# Design review: a helical minibinder against phosphodiesterase MJ0936

The site on the archaeal phosphodiesterase MJ0936 posed a problem of mixed chemistry. Aromatic and aliphatic side chains from a helix and nearby strands and loops formed a hydrophobic patch, bordered by aspartates and a lysine. A binder had to cover the patch while accommodating both kinds of charge.

Target sequence: MKIGIMSDTHDHLPNIRKAIEIFNDENVETVIHCGDFVSLFVIKEFENLNANIIATYGNNDGERCKLKEWLKDINEENIIDDFISVEIDDLKFFITHGHHQSVLEMAIKSGLYDVVIYGHTHERVFEEVDDVLVINPGECCGYLTGIPTIGILDTEKKEYREIVLE

Starting binder, 71 residues: MRNAKKYEGMSKEEILRRLYRMLREAREFKRRIEERGKRARSASDKNTVAVLLEIVEAYIELLQENIREVQ

The predicted pose of the binder on its target:
Amino acid sequence: MKIGIMSDTHDHLPNIRKAIEIFNDENVETVIHCGDFVSLFVIKEFENLNANIIATYGNNDGERCKLKEWLKDINEENIIDDFISVEIDDLKFFITHGHHQSVLEMAIKSGLYDVVIYGHTHERVFEEVDDVLVINPGECCGYLTGIPTIGILDTEKKEYREIVLE
Amino acid sequence: MRNAKKYEGMSKEEILRRLYRMLREAREFKRRIEERGKRARSASDKNTVAVLLEIVEAYIELLQENIREVQ
Repeated sequence: MKIGIMSDTHDHLPNIRKAIEIFNDENVETVIHCGDFVSLFVIKEFENLNANIIATYGNNDGERCKLKEWLKDINEENIIDDFISVEIDDLKFFITHGHHQSVLEMAIKSGLYDVVIYGHTHERVFEEVDDVLVINPGECCGYLTGIPTIGILDTEKKEYREIVLE
Repeated sequence: MRNAKKYEGMSKEEILRRLYRMLREAREFKRRIEERGKRARSASDKNTVAVLLEIVEAYIELLQENIREVQ
């Protein structure tokens, strides 16, 4: 199956809209958002997303309870927490924003997970560490690097495609 | 030995010192998570504690296995 991956949208509505169009066009079944949304009105843009959302809170997500409530209003299957451990297509995923760095490192090193996905650093990462796929989609907003990105993971092929938003 | 590349070029004694330090730190982290679990009330808080415990317990087991292999 295809999983859309994004992070660090930081209220950049035009790039959020572009990402949603791409994920819908690719028929992704689930979108992972690794946090730093930041304001609640961003959530209205995700009403146009066909996929369900698995999200984590970023260090800049201040309205935690309302963010969760608004995501659930869009689709009751949507989830958000600080740490997500979930099985998708027989792969074990760990998802977090990445500002709790010791937890991220232990999750990778333990060998408990097949895929570890994070954000926070705004740096694009796709690597394999002792049979663990480690992914950072980079920043959707593009404010820090000038390169706004999202990703698509094919769980059957274990292939990751980085997409630069123009 | 998982994570073996990190220890290339080190003596056996230095490797063991690092592994035991990491094990002590992981056990302290586990205690903090257990204390947090005593206060967990919401489903979200309970899930967070369960996920973190699973991670740290797997990491402790890995460190113990690595120590056995080096000895």

The binder met this site mainly through its second helix, with further contacts from its first helix and N-terminal loop. All structures and binding outcomes described here were computed rather than measured. Each mutant was compared with its parent, the best design up to that point, and all mutations were in the binder.

## 1. Asn3→Phe and Val51→Ile

Introduced together, Asn3→Phe and Val51→Ile were predicted to be neutral for binding, and neither was kept. In the binder's loop, Asn3 had touched target Lys109 and hydrogen-bonded to Asp130. Phe3 found no lasting partner, and its neighbour Arg2 lost hydrogen bonds to the target backbone. On the second helix, Ile51 added target Phe83 to valine's contacts with Ser85 and Phe94. A loss and a gain may have cancelled, or both may have mattered little.

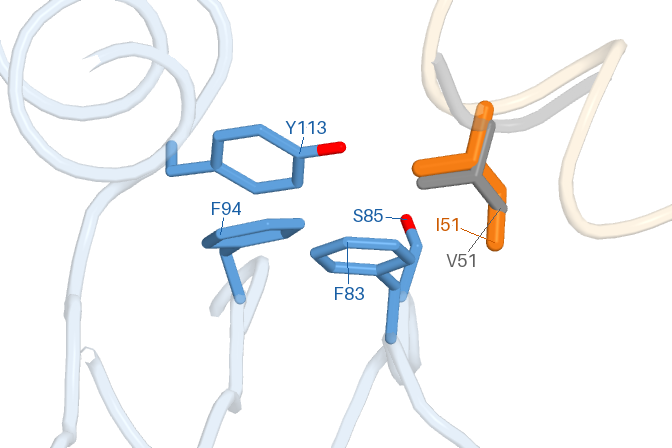
Val51→Ile, with the old side chain in gray, the new one in orange, and target Phe83, Ser85, Phe94 and Tyr113 in blue. Only one of the repeated predictions is pictured each time, with dashes for its possible hydrogen bonds; the text counts only contacts that most of the models share.

## 2. Arg2→Lys and Ala58→Gly

The mutant carrying Arg2→Lys and Ala58→Gly showed a large loss in predicted affinity. Arg2 had hydrogen-bonded to the backbone of target Ile108, Lys109 and Asp130, while Ala58 had rested against target Leu112. The mutant could not be placed reliably on the target. Lysine offers fewer hydrogen-bonding arrangements than arginine, and glycine both removes a methyl group and loosens a helix, so either could have been responsible.

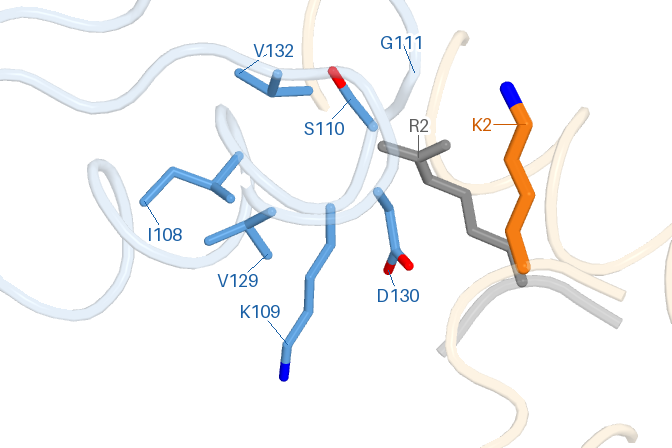
Arg2→Lys, shown with target Ile108, Lys109 and Asp130.

## 3. Ser44→Lys

With Ser44→Lys, affinity for the target was expected to decrease. On the second helix, serine's hydrogen bond to target Asp81 gave way to salt bridges with Asp81 and Asp82. However, the lysine also lay near target Arg64, and the binder lost packing between its Asn3 and target Lys109 and between its Val51 and target Phe94. Repulsion and a disturbed fit plausibly outweighed the new ion pairs.

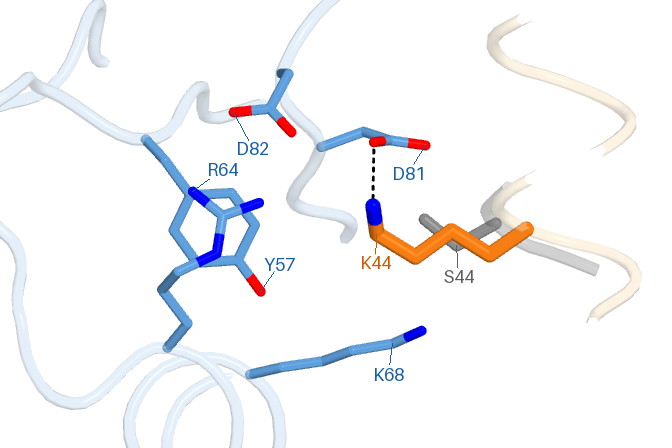
Ser44→Lys among target Arg64, Lys68, Asp81 and Asp82.

## 4. Tyr59→Asp

Within the second helix, Tyr59→Asp sharply decreased the modelled affinity. The tyrosine had lain against target Met106 and Lys109, and no dependable complex emerged without it. A short carboxylate probably could not replace a broad ring over methionine and the aliphatic part of lysine, despite the positive charge nearby.

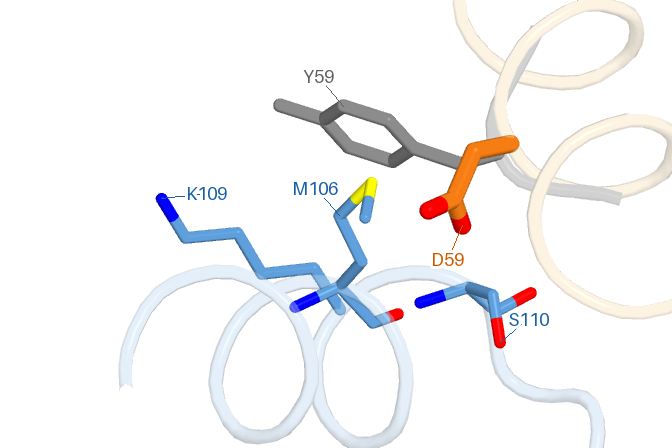
Tyr59→Asp laid onto the parent's pose, beside target Met106, Lys109 and Ser110.

## 5. Ile55→Tyr

With Ile55→Tyr, the binder ranked far below the parent in predicted binding. Ile55 had occupied the middle of the second helix's binding face, among target Phe94, Met106, Ala107 and Tyr113. The mutant's position on the target was uncertain. A long, rigid phenol was probably too bulky for the hollow that held isoleucine.

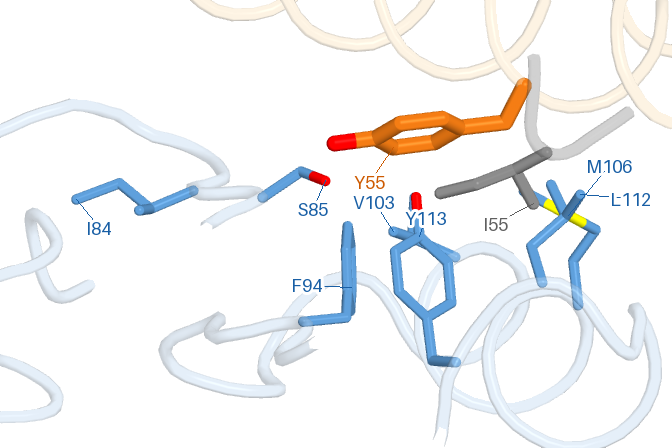
Ile55→Tyr, with target Phe94, Met106, Leu112 and Tyr113.

## 6. Arg2→Pro and Ile55→Glu

Together, Arg2→Pro and Ile55→Glu were a severe setback for predicted binding, and no convincing binding mode remained. Proline could not donate the hydrogen bonds that arginine had made to the target backbone. Glutamate would have put a charge into the hydrophobic hollow by target Phe94, at the cost of shedding its water. The share of each mutation remained unknown.

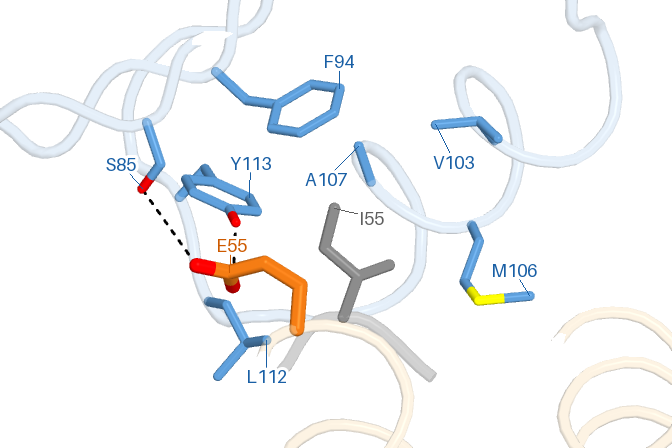
Ile55→Glu, with target Phe94, Met106, Ala107 and Tyr113.

## 7. Val51→Ile and Ala58→Lys

Assessed against the target, the Val51→Ile and Ala58→Lys mutant showed a gain in computed affinity and became the parent. Ile51 again reached target Phe83 as well as Ser85 and Phe94. Lys58 kept alanine's contact with target Leu112 and extended to Ser110, presumably through its long methylene chain. The broader packing apparently outweighed a lost hydrogen bond between binder Asn3 and target Asp130, although neither mutation was tested alone.

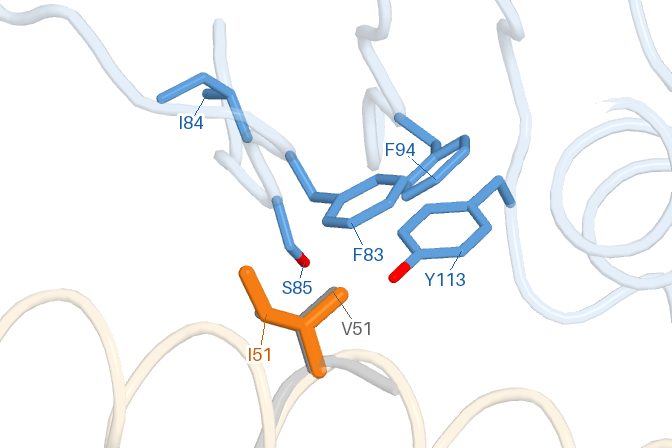
Val51→Ile beside target Phe83, Ser85 and Phe94.

## 8. Ile55→Met

After Ile55→Met, affinity was predicted to fall. Methionine retained target Phe94, Met106 and Ala107, but exchanged the contact with Tyr113 for one with Val103. Hydrophobicity alone therefore seemed insufficient here. The branched isoleucine may have fitted better, with less flexibility to give up on binding.

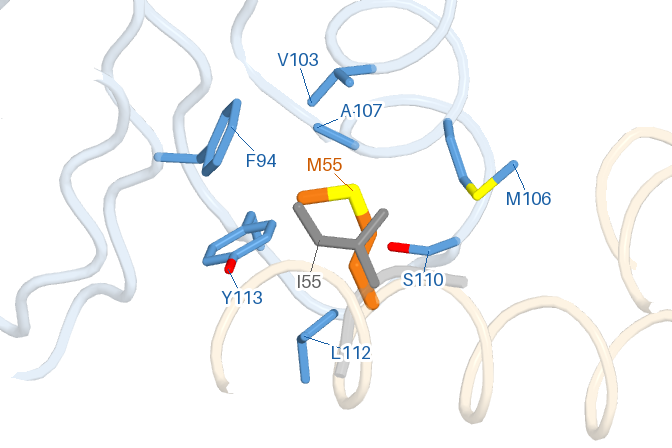
Ile55→Met among target Phe94, Val103, Met106, Ala107 and Tyr113.

## 9. Asn3→Lys

In the binder's loop, Asn3→Lys did not appreciably alter predicted affinity, and the parent stayed. Asparagine's hydrogen bonds with target Lys109 and Asp130 disappeared, and the new lysine made no stable contact. Binder Arg2 also lost a hydrogen bond to the target backbone. New packing of binder Met1 against target Lys109, and of binder Leu62 against target Ser110, may have compensated.

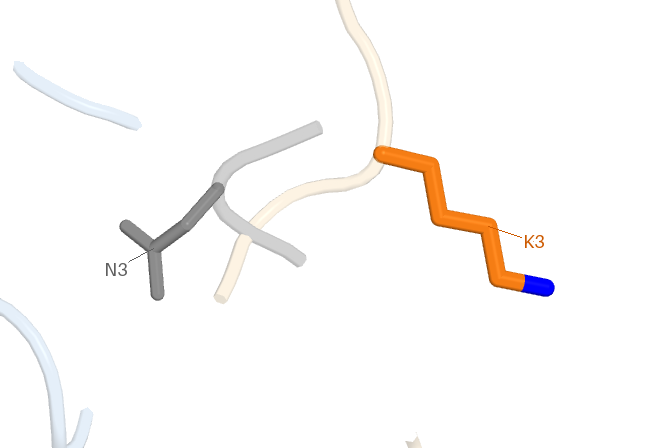
Asn3→Lys, with the parent laid onto the new pose and no target residue near enough to draw.

## 10. Ile55→Arg and Leu62→Arg

Carrying Ile55→Arg and Leu62→Arg, the binder fell far below the parent in modelled binding and had no trustworthy placement. Ile55 had filled the hydrophobic hollow, whereas Leu62, farther along the helix, had only grazed target Lys109 and Ser110. Given the earlier single mutants, a large charged group at position 55 was the likelier cause, though Arg62 might also have repelled target Lys109.

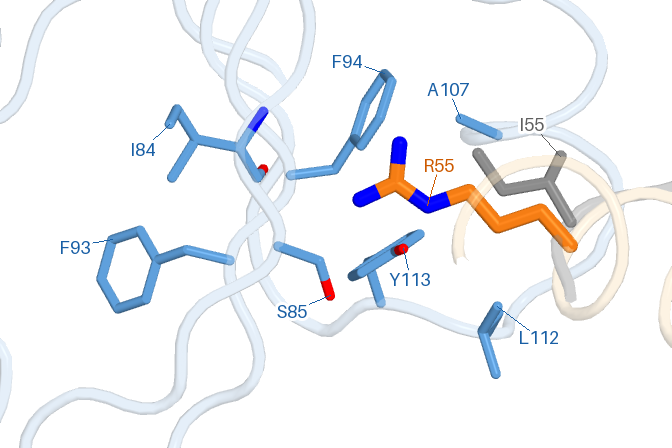
Ile55→Arg laid onto the parent's pose, with target Phe94, Ala107, Leu112 and Tyr113.

## 11. Leu62→Val

Introduced alone, Leu62→Val was a predicted improvement for binding and was carried forward. Where leucine had merely brushed target Lys109 and Ser110, valine settled against Ser110. The shorter side chain may have fitted this edge more comfortably, but so small a change in contacts explained the gain only in part.

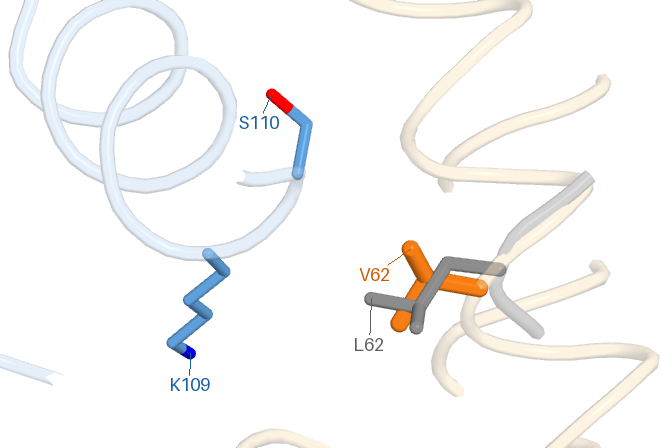
Leu62→Val next to target Lys109 and Ser110.

## 12. Lys6→Glu

The Lys6→Glu mutant registered a gain in predicted affinity and became the parent. Lys6, in the binder's loop, had held a positive charge against target Lys109, and glutamate turned that pairing into a salt bridge. Binder Arg2 also traded its hydrogen bond to the backbone of target Asp130 for salt bridges with Asp130 and Asp131. Better charge matching across the loop was the likely explanation.

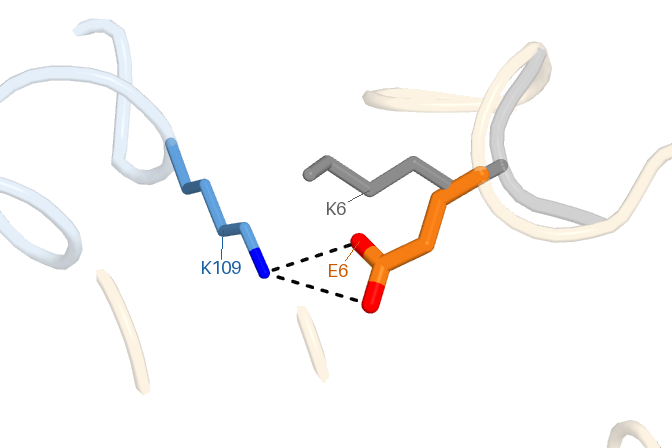
Lys6→Glu facing target Lys109.

## 13. Leu52→Ala

With Leu52→Ala, affinity was expected to stay about the same, and the mutation was not kept. On the second helix, leucine had contacted target Phe83 and Val103, while alanine scarcely reached Phe83. Binder Phe29 gained a contact with target Ser102, and binder Thr48 a hydrogen bond to target Asp81, so a small adjustment may have made up for the missing bulk.

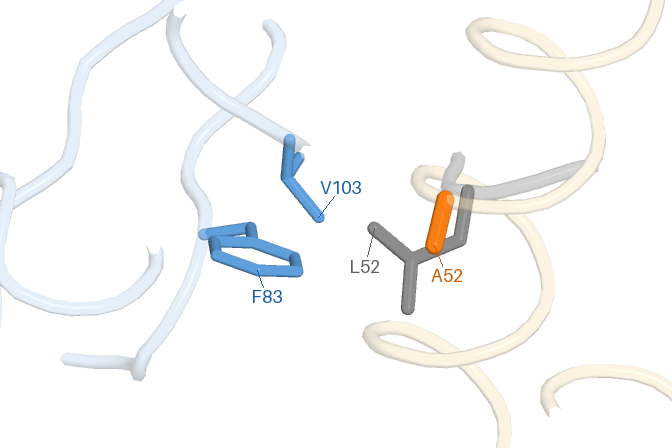
Leu52→Ala beside target Phe83 and Val103.

## 14. Arg2→Asp and Ile55→Leu

The combination of Arg2→Asp and Ile55→Leu greatly decreased computed affinity. Asp2 replaced arginine's salt bridges with a negative charge near target Asp130. Leu55 kept target Phe94, Met106 and Ala107 but, like methionine, missed Tyr113. Binder Asn3 also lost contacts, and binder Ile51 no longer reached target Phe83. Both repulsion at the rim and a poorer central fit could have contributed.

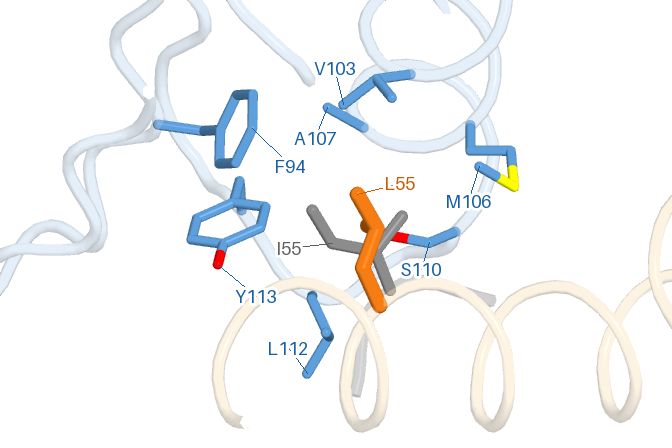
Ile55→Leu, with target Phe94, Met106, Ala107 and Tyr113.

## 15. Arg2→Glu and Asn3→Glu

With Arg2→Glu and Asn3→Glu, the mutant was predicted to bind far less well than the parent. Neither glutamate held on to the target, so the links from these positions to target Lys109, Gly111, Asp130 and Asp131 were gone. Binder Tyr59 also lost its contact with target Ser110. The aspartates probably repelled the acidic pair. Earlier tolerance at position 3 pointed toward Arg2 as the greater loss, without isolating it.

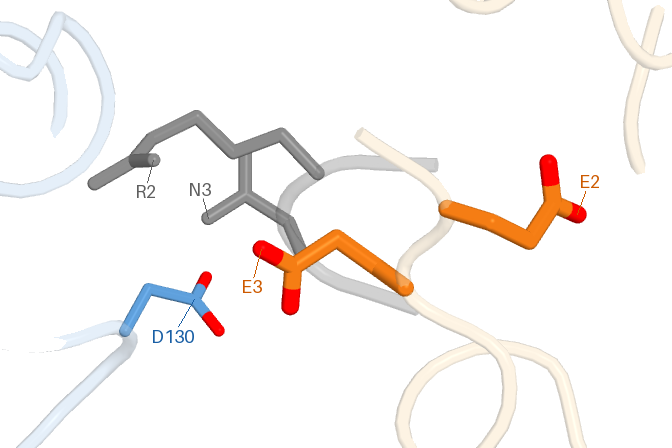
Arg2→Glu and Asn3→Glu near target Asp130, with the parent laid onto the new pose.

## 16. Phe29→Lys and Ile51→Val

In this binder, Phe29→Lys with Ile51→Val was a neutral change for modelled binding, and the parent was retained. On the first helix, Lys29 kept phenylalanine's contact with target Met106 but lost Val103. Val51 kept target Ser85 and Phe94 but lost Phe83. Neither lost contact appeared essential, which hinted that Lys58 had mattered more than Ile51 in mutant 7.

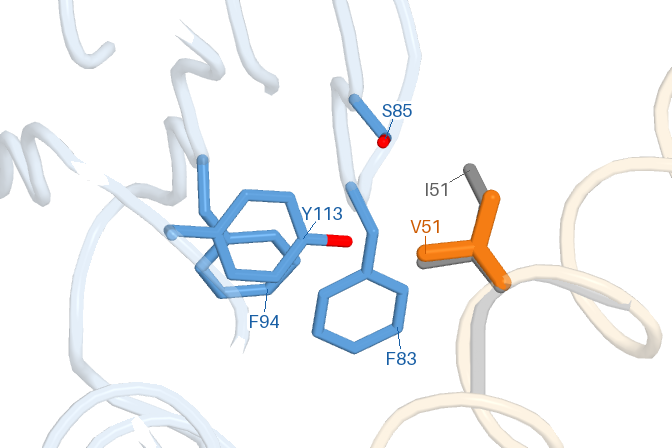
Ile51→Val beside target Phe83, Ser85 and Phe94.

## 17. Glu6→Trp and Phe29→Leu

The Glu6→Trp and Phe29→Leu mutant showed a loss in predicted affinity. Trp6 lay against target Lys109 but could not form glutamate's salt bridge. Leu29 touched target Met106 and no longer Val103. Because the Val103 contact had also gone in mutant 16 without evident cost, the missing salt bridge was the more plausible cause.

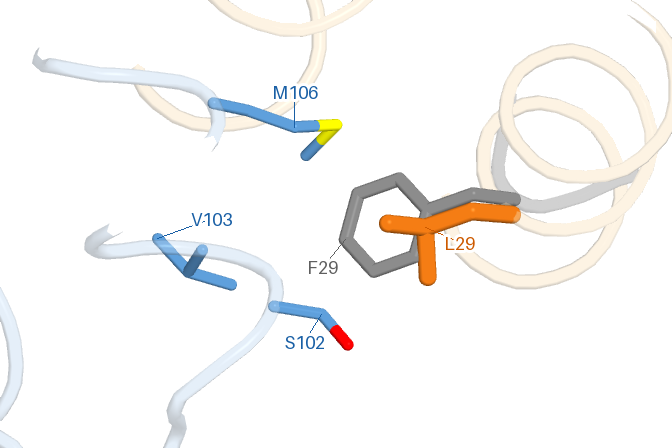
Phe29→Leu, with target Ser102, Val103 and Met106.

## 18. Tyr59→Asn

Following Tyr59→Asn, affinity was expected to drop. Tyrosine had spanned target Met106, Lys109 and Ser110, whereas asparagine reached only Met106. As with aspartate, losing the ring's surface was probably costly. The milder penalty here could have reflected either the absence of charge or the different parent.

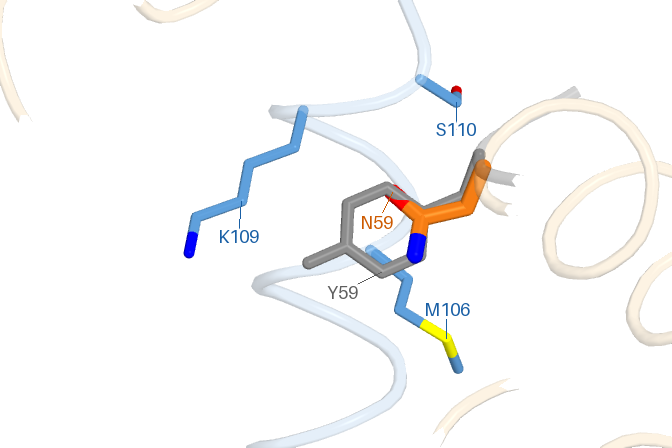
Tyr59→Asn beside target Met106, Lys109 and Ser110.

## The best design and what the target favored

The best design by predicted binding was mutant 12, which carried Lys6→Glu, Val51→Ile, Ala58→Lys and Leu62→Val. It ranked far above the start, and its interface was modelled with confidence.

Final sequence: MRNAKEYEGMSKEEILRRLYRMLREAREFKRRIEERGKRARSASDKNTVAILLEIVEKYIEVLQENIREVQ

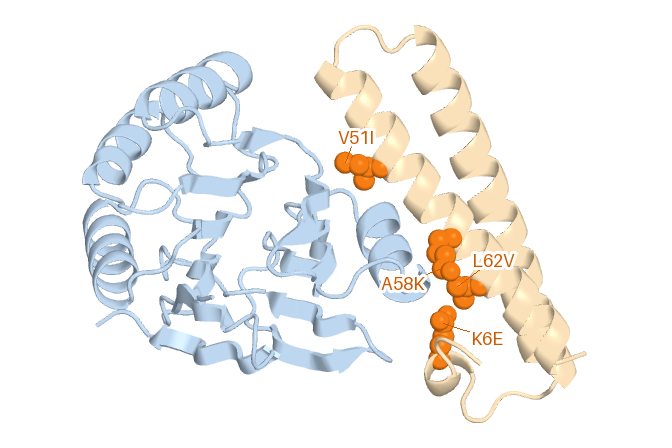
The whole final complex, with the target in pale blue, the binder in pale orange and the side chains that differ from the start as orange spheres.

At the centre, the predictions favored isoleucine at binder position 55, set among target Phe94, Met106, Ala107 and Tyr113, and a tyrosine ring at 59, lying across target Met106 and Lys109. Around these they favored a compact valine at 62 and the pairing of Ile51 with Lys58. Binder positions 3, 29, 51 and 52 each tolerated some change.

At the rim, the predictions favored complementary charges, with binder Glu6 opposite target Lys109 and binder Arg2 opposite target Asp130 and Asp131. Every mutant lacking Arg2 ranked far lower, although each also carried a second mutation.

The changes to avoid in the binder, on these predictions, were bulky, charged or differently shaped side chains at 55, small polar ones at 59, acidic residues at 2, and lysine at 6 or 44, where it met a positive charge on the target.